Designing a nanobody against a thioredoxin domain-containing protein

The target is a thioredoxin domain-containing protein, possibly a single domain of it: MRKIVICGAKWCTPCKHVLNTLRVQVEQERPGTTEYIDLQEEPQAIDKYKVYKIPMVILEEDGKPLRSYVGTYPNHLEIVKWLKGELNDRDL

The starting nanobody, numbered sequentially along its chain like the target, is: QVQLQESGGGLVQAGGSLRLSCAASGSIVSGSLVTWYRQAPGKQREWVATMLSGGETFYASSVEGRFTLSRDNAKNTVYLQMNSLKPEDTAVYYCNLYDGRADYWGQGTQVTVSS

Backbone model:
């Protein structure tokens, strides 16, 4: 099962941009395929996803992190194709 | 090759303070995830505090308010200031650096807090 995980914090303005743009667009096409983690509330996720910069977007399959992105992200159409199994993570 | 050197451990009475250092070579701390862990004898390694590449800091609830991370980019060093130390803070403290590809560990520095 493929999903994306977004790690951020409440004070993080670029995180709000990702949540209001990329997350919204992906959820419109594939509802229930995104997860947001607030690192101030769940700091254990830092170690799990090796979060060195926020916002971080992680491609996850069957609970395993495959790839992560900071600063520059795949567009929502590419993510939706990946969520459908029509792309490999290497193609993003 | 990335190398980490922890220092600043020692013996201190309860209520005292210590400052630990994690000095890195071969990688830049401001581009990396720097984490302090601690391990007491016979216990699992415990997450203590993390500094993200942008300087953002996160702490375990057991140390929040008493421990503070800081960074000196010119010295490529991360510091853990430990105040109001308690006997339960006694452990070997390890610095970990994650550079986006691999984890690197220091040798650890012993902190002993006597009552």
């Amino acid at each position: 099962m493929r999903k994306i995980v977004i790690c951020g914090a409440k004070w993080c303005t670029p995180c709000k941009h990702v949540l209001n743009t990329l997350r919204v667009q992906v959820e419109q096409e594939r509802p229930g395929t995104t997860e947001y983690i607030d690192l101030q509330e769940e700091p254990q996720a830092i170690d799990k996803y090796k979060v060195y910069k926020i916002p971080m977007v992680i491609l996850e399959e069957d609970g395993k992190p495959l790839r992560s992105y900071v600063g520059t992200y795949p567009n929502h159409l590419e993510i939706v194709k990946w969520l459908k199994g029509e792309l490999n993570d290497r193609d993003l | 090759q990335v190398q980490l050197q922890e220092s600043g451990g020692g013996l201190v009475q309860a209520g005292g303070s210590l400052r630990l250092s994690c000095a890195a070579s071969g990688s830049i701390v401001s581009g990396s995830l720097v984490t302090w862990y601690r391990q007491a004898p016979g216990k699992q390694r415990e997450w203590v505090a993390t500094m993200l590449s942008g300087g953002e800091t996160f702490y375990a609830s057991s140390v929040e308010g008493r421990f503070t991370l800081s960074r000196d980019n010119a010295k490529n060093t991360v510091y853990l200031q430990m105040n109001s130390l308690k006997p339960e803070d006694t452990a070997v403290y390890y610095c970990n650096l994650y550079d986006g590809r691999a984890d690197y560990w220091g040798q650890g520095t012993q902190v002993t807090v006597s009552s």

All structures and binding outcomes here are computed predictions, with no affinity measurements behind them.

What happens when the nanobody receives G54Y and F58L, both in CDR2? Predicted affinity increases greatly. Gly54 had no stable contact, whereas Tyr54 lies against the target's Tyr52 and Lys53. Leu58 keeps the phenylalanine's contacts with target Leu39, Gln40 and Ile46. Elsewhere, the binder's Leu52 reaches Lys53, and its Tyr59 and Glu64 gain hydrogen bonds to Gln40, while Tyr37 loses one to Asp47 and Ser53 loses one to Tyr52. Added nonpolar contact may help, but this mutant cannot separate the two mutations. It becomes the template, the design on which further mutations are made.

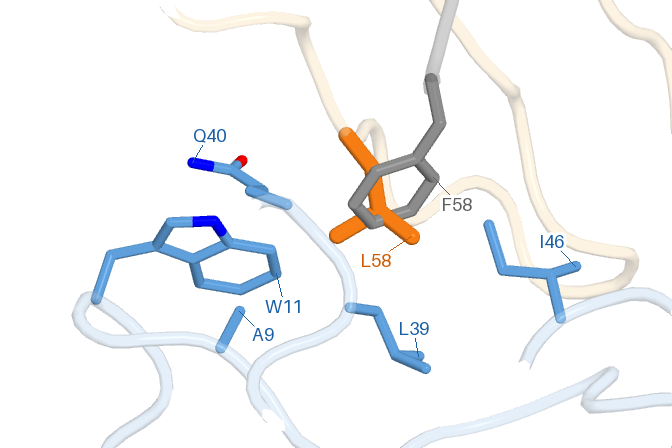
F58L beside target Trp11, Leu39, Gln40 and Ile46, with the old side chain gray, the new one orange and the target's residues blue. The close-ups each come from a single predicted structure, whose polar contacts are dashed; only those that persist from model to model count as bonds in the text.

How does L58Y fare? It ranks far lower, and the template stands. Leu58 sits against a largely nonpolar patch around target Leu39 and Ile46, but with tyrosine the complex cannot be modelled reliably. The ring and its hydroxyl may fit that patch poorly.

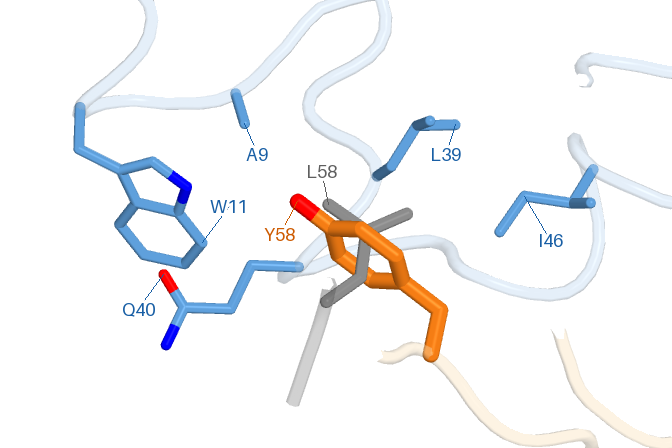
L58Y near target Trp11, Leu39, Gln40 and Ile46.

What does S53G do in CDR2? It is predicted to strengthen binding and is carried forward. Gly53 gives up the serine's contact with target Tyr52 but keeps the hydrogen bond between the two backbones. Glycine's conformational freedom may let the loop make that bond more comfortably.

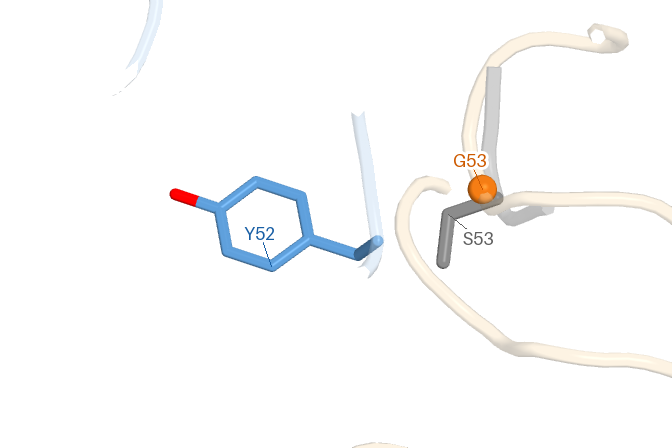
S53G next to target Tyr52.

What is the effect of L58N? Predicted affinity decreases sharply, so leucine stays. In the template, Leu58 touches target Trp11 as well as Leu39, Gln40 and Ile46, while the mutant has no dependable placement. Asparagine is close to leucine in size, which suggests that polarity is unwelcome here.

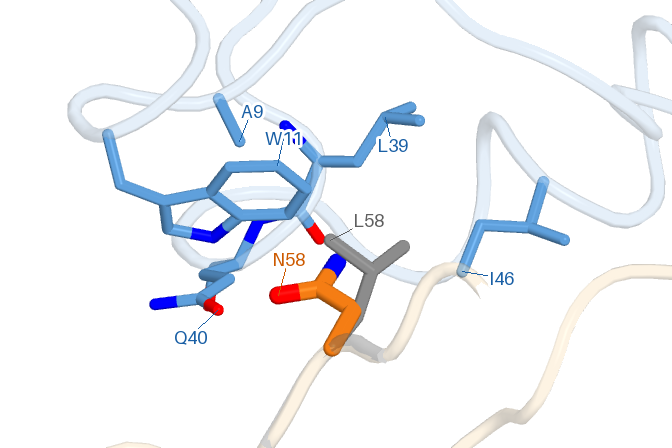
L58N, laid onto the earlier design's pose, with target Trp11, Leu39, Gln40 and Ile46.

How do L33K in CDR1 and T57W in CDR2 perform together? The mutant ranks far worse and is dropped. Lys33 trades leucine's contacts with target Val51 and Tyr52 for contact with Ile46 and a salt bridge to Asp47. Trp57, like the threonine, only grazes Trp11 and Gln40, and the binder's Glu56 gains contact with Ile54. The salt bridge may not repay the lost nonpolar contacts, although either mutation could be responsible.

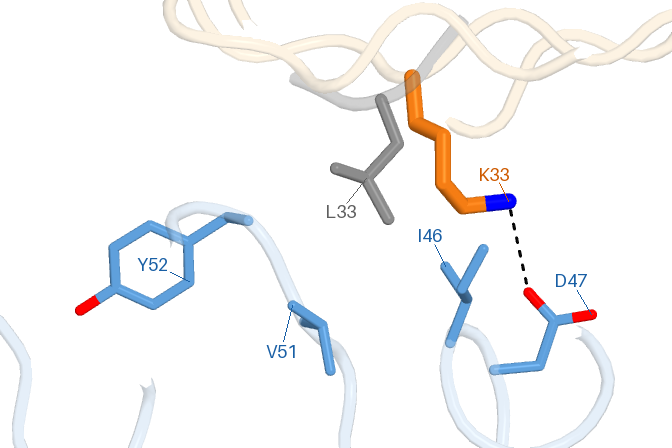
L33K among target Ile46, Asp47, Val51 and Tyr52.

What follows from D103Y in CDR3? It is predicted to improve binding, and the mutant becomes the template. Asp103 formed a salt bridge with target Lys50 in the starting design but has no lasting contact by this stage. Tyr103 hydrogen-bonds to both Asp47 and Lys50. Its longer reach and a hydroxyl that can both donate and accept probably suit this oppositely charged pair.

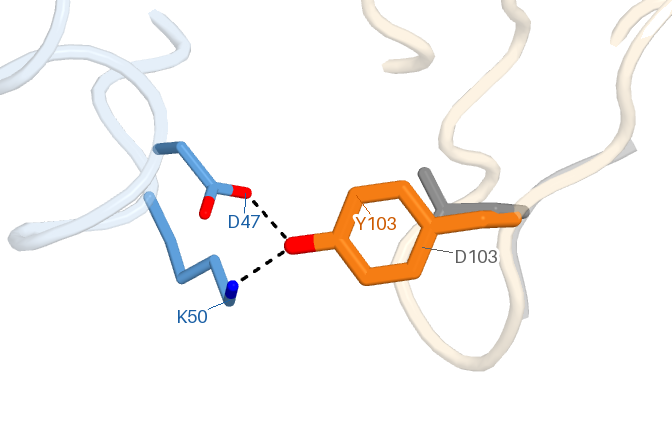
D103Y with target Asp47 and Lys50.

What about L52P in CDR2 with Y98N in CDR3? The pair is predicted to weaken binding greatly and is not kept. In the template, Leu52 rests against target Tyr52, Lys53 and Ile54, and Tyr98 against Lys50. The mutant's arrangement is too uncertain to assign contacts. Both mutations remove nonpolar surface, and proline may also distort the loop, but their effects cannot be separated.

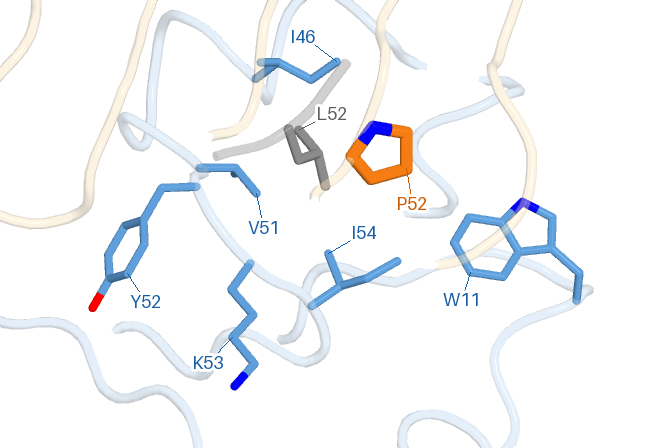
L52P near target Tyr52, Lys53 and Ile54.

Where does combining Y98R and Y103F lead? The mutant ranks lower, leaving the template unchanged. Arg98 makes a salt bridge to target Asp47 but puts positive charge close to Lys50, where tyrosine had nestled. Phe103 lacks the hydroxyl that bonded to both residues and only brushes Asp47. The binder's Leu33 also loses contact with Val51, and its Trp47 with Ile46. Repulsion and lost hydrogen bonds are both plausible causes.

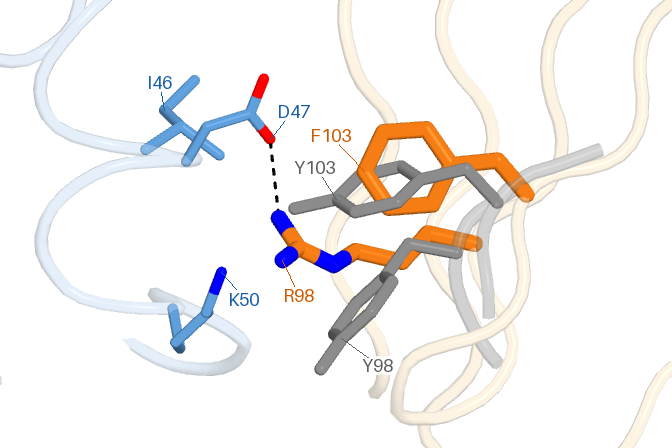
Y98R and Y103F with target Ile46, Asp47 and Lys50.

What does E56Y do in CDR2? It is predicted to impair binding severely, so glutamate remains. Glu56 lies against target Trp11 and hydrogen-bonds to the backbone of Ile54. Tyr56 touches Ile54 but makes neither original interaction, and the binder's Leu52 loses contact with Lys53. The bulky ring may be unable to sit beside Trp11 as the acid does.

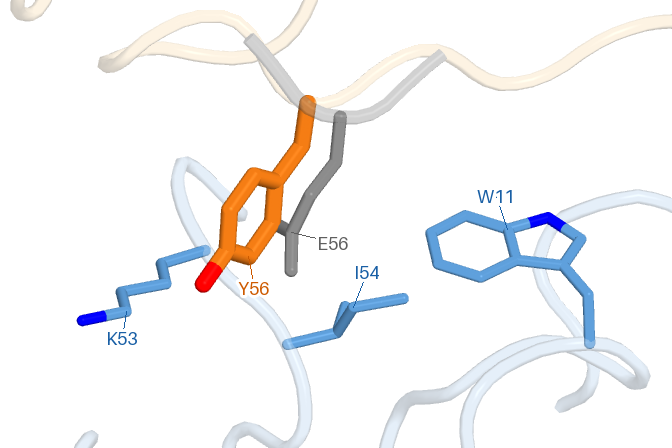
E56Y beside target Trp11, Lys53 and Ile54.

How does the neighbouring mutation T57P fare? It ranks far worse and is set aside. Both threonine and proline merely skim target Trp11 and Gln40. The binder's Tyr54 gains a backbone hydrogen bond with Tyr52, while its Leu52 loses contact with Lys53. These shifts do not explain so large a drop; proline may strain the CDR2 backbone.

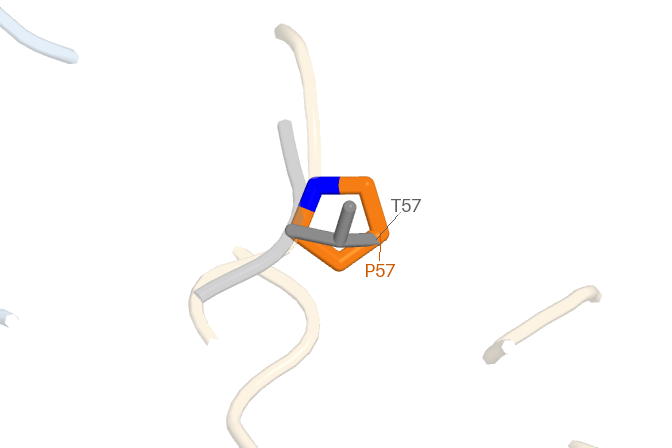
T57P, with no target residue close enough to be drawn.

What comes of pairing Y98I with Y103W? Predicted affinity decreases steeply, and both tyrosines stay. Ile98 loses the contact with target Lys50, and Trp103 leans on Asp47 without tyrosine's hydrogen bonds to Asp47 and Lys50. The binder's Trp47 also loses contact with Ile46. Nonpolar bulk seems a poor substitute at this charged site, though neither mutation is tested alone.

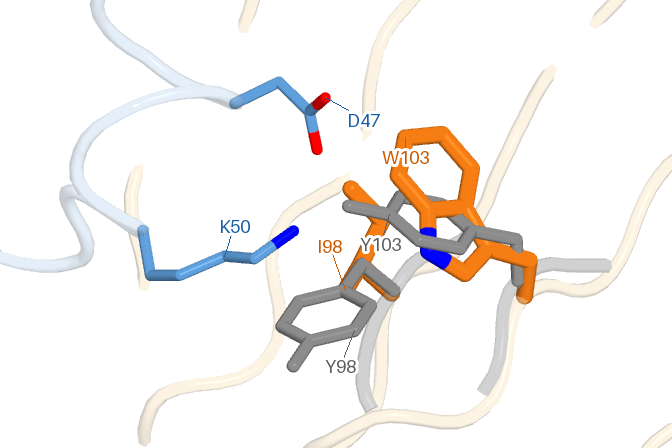
Y98I and Y103W with target Asp47 and Lys50.

What changes with E56D? Predicted affinity is about the same, and the template is retained. The shorter acid still touches target Trp11 but loses the hydrogen bond to the Ile54 backbone. Taken with E56Y, this suggests that the bond is dispensable and that Trp11 contact, charge or modest size matters more.

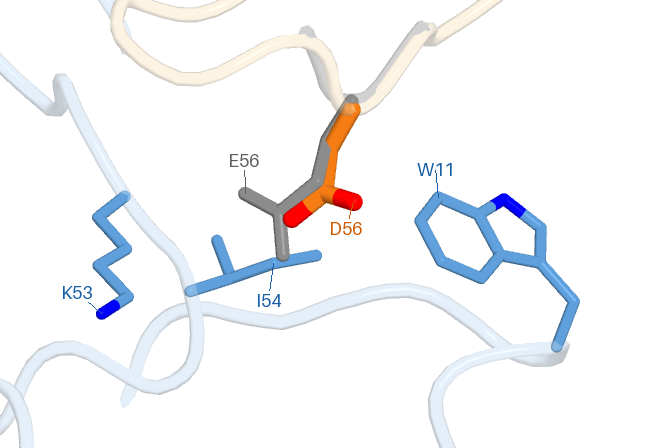
E56D beside target Trp11, Lys53 and Ile54.

How does L33I compare? It ranks about level with the template and is not adopted. Ile33 keeps leucine's contact with target Tyr52 but not with Val51, and the binder's Trp47 loses contact with Ile46. Either branched nonpolar side chain appears to serve here.

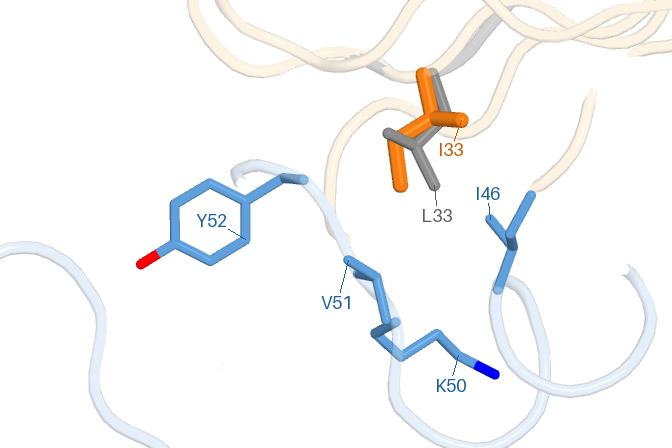
L33I near target Ile46, Lys50, Val51 and Tyr52.

What does Y59D do in CDR2? It is predicted to weaken binding greatly and is discarded. Asp59 keeps the backbone hydrogen bond to target Gln40 and adds a side-chain bond to it. However, the binder's Glu64 loses its own bond to Gln40, and its Leu52 loses contact with Lys53. The tyrosine ring may support the surrounding structure, or a second acid near Glu64 may be unfavorable.

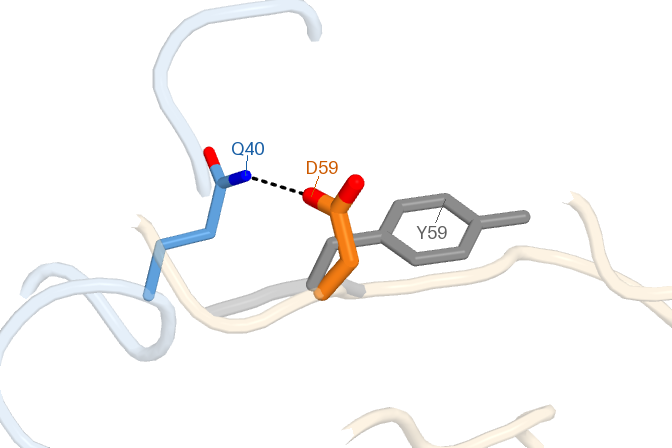
Y59D with target Gln40.

What happens with G31D in CDR1 and L52F in CDR2? The mutant ranks far lower, so the template stands. Gly31 was only just in reach of target Tyr52, while Leu52 fitted against Tyr52, Lys53 and Ile54. No trustworthy complex is predicted for the mutant. The larger ring may crowd the site, but the new aspartate could also be responsible.

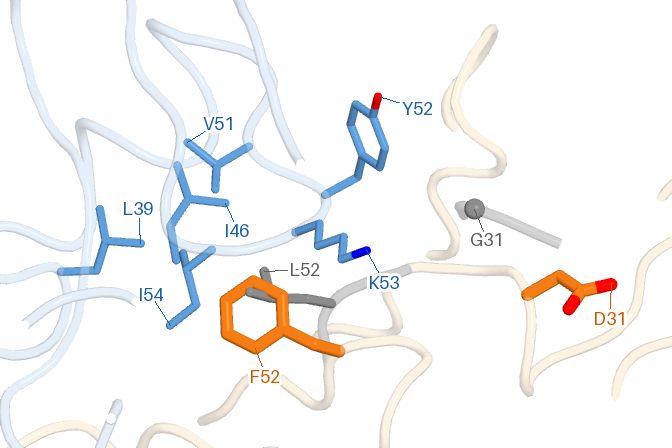
G31D and L52F near target Val51, Tyr52, Lys53 and Ile54.

What is the effect of L58F, which restores the starting residue? Predicted affinity decreases sharply, and leucine is kept. The template's contacts with target Trp11, Leu39, Gln40 and Ile46 give way to an uncertain placement. Phenylalanine did reach this patch in the starting design, so it may conflict with the later arrangement of the interface. This supports a role for F58L in the early gain, without showing what G54Y contributed.

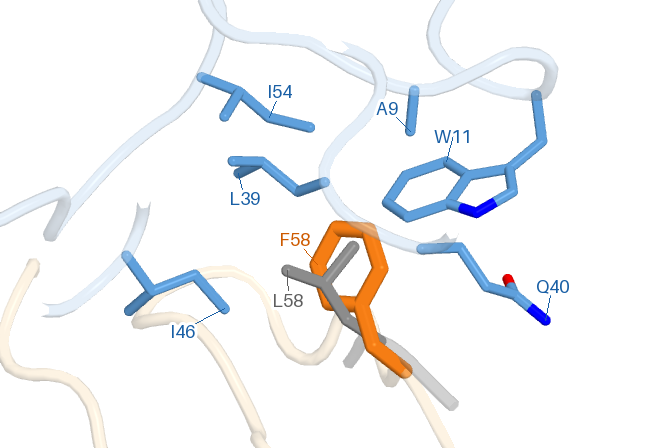
L58F among target Trp11, Leu39, Gln40, Ile46 and Ile54.

The best design overall carries S53G, G54Y, F58L and D103Y. It ranks far higher than the start, and its interface is predicted with confidence: QVQLQESGGGLVQAGGSLRLSCAASGSIVSGSLVTWYRQAPGKQREWVATMLGYGETLYASSVEGRFTLSRDNAKNTVYLQMNSLKPEDTAVYYCNLYDGRAYYWGQGTQVTVSS

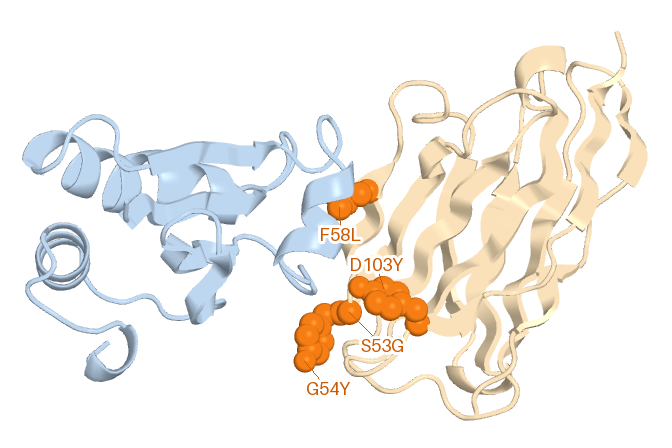
The whole final complex, with the target pale blue, the binder pale orange and the side chains that differ from the start as orange spheres.

Against this target, the predictions favor an interface carried largely by CDR2. The clearest preference is leucine at binder position 58, facing target Trp11, Leu39, Gln40 and Ile46; tyrosine, phenylalanine and asparagine all rank far worse. Along the target's loop from Val51 to Ile54, the favored arrangement has leucine or isoleucine at 33, leucine at 52, glycine at 53 and tyrosine at 54, though 52 and 54 are never varied alone. Position 56 takes either acid beside Trp11. The binder's Tyr59 and Glu64 hold Gln40, while its Trp47 and Thr50 cover Ile46. At the target's Asp47 and Lys50, the predictions favor a hydrogen-bonding tyrosine at 103, with Tyr98 alongside.

They argue against proline at 57, tyrosine at 56 and aspartate at 59, and against trading nonpolar contacts for salt bridges: both mutants that place a new positive charge at Asp47 rank lower, though each carries a second mutation.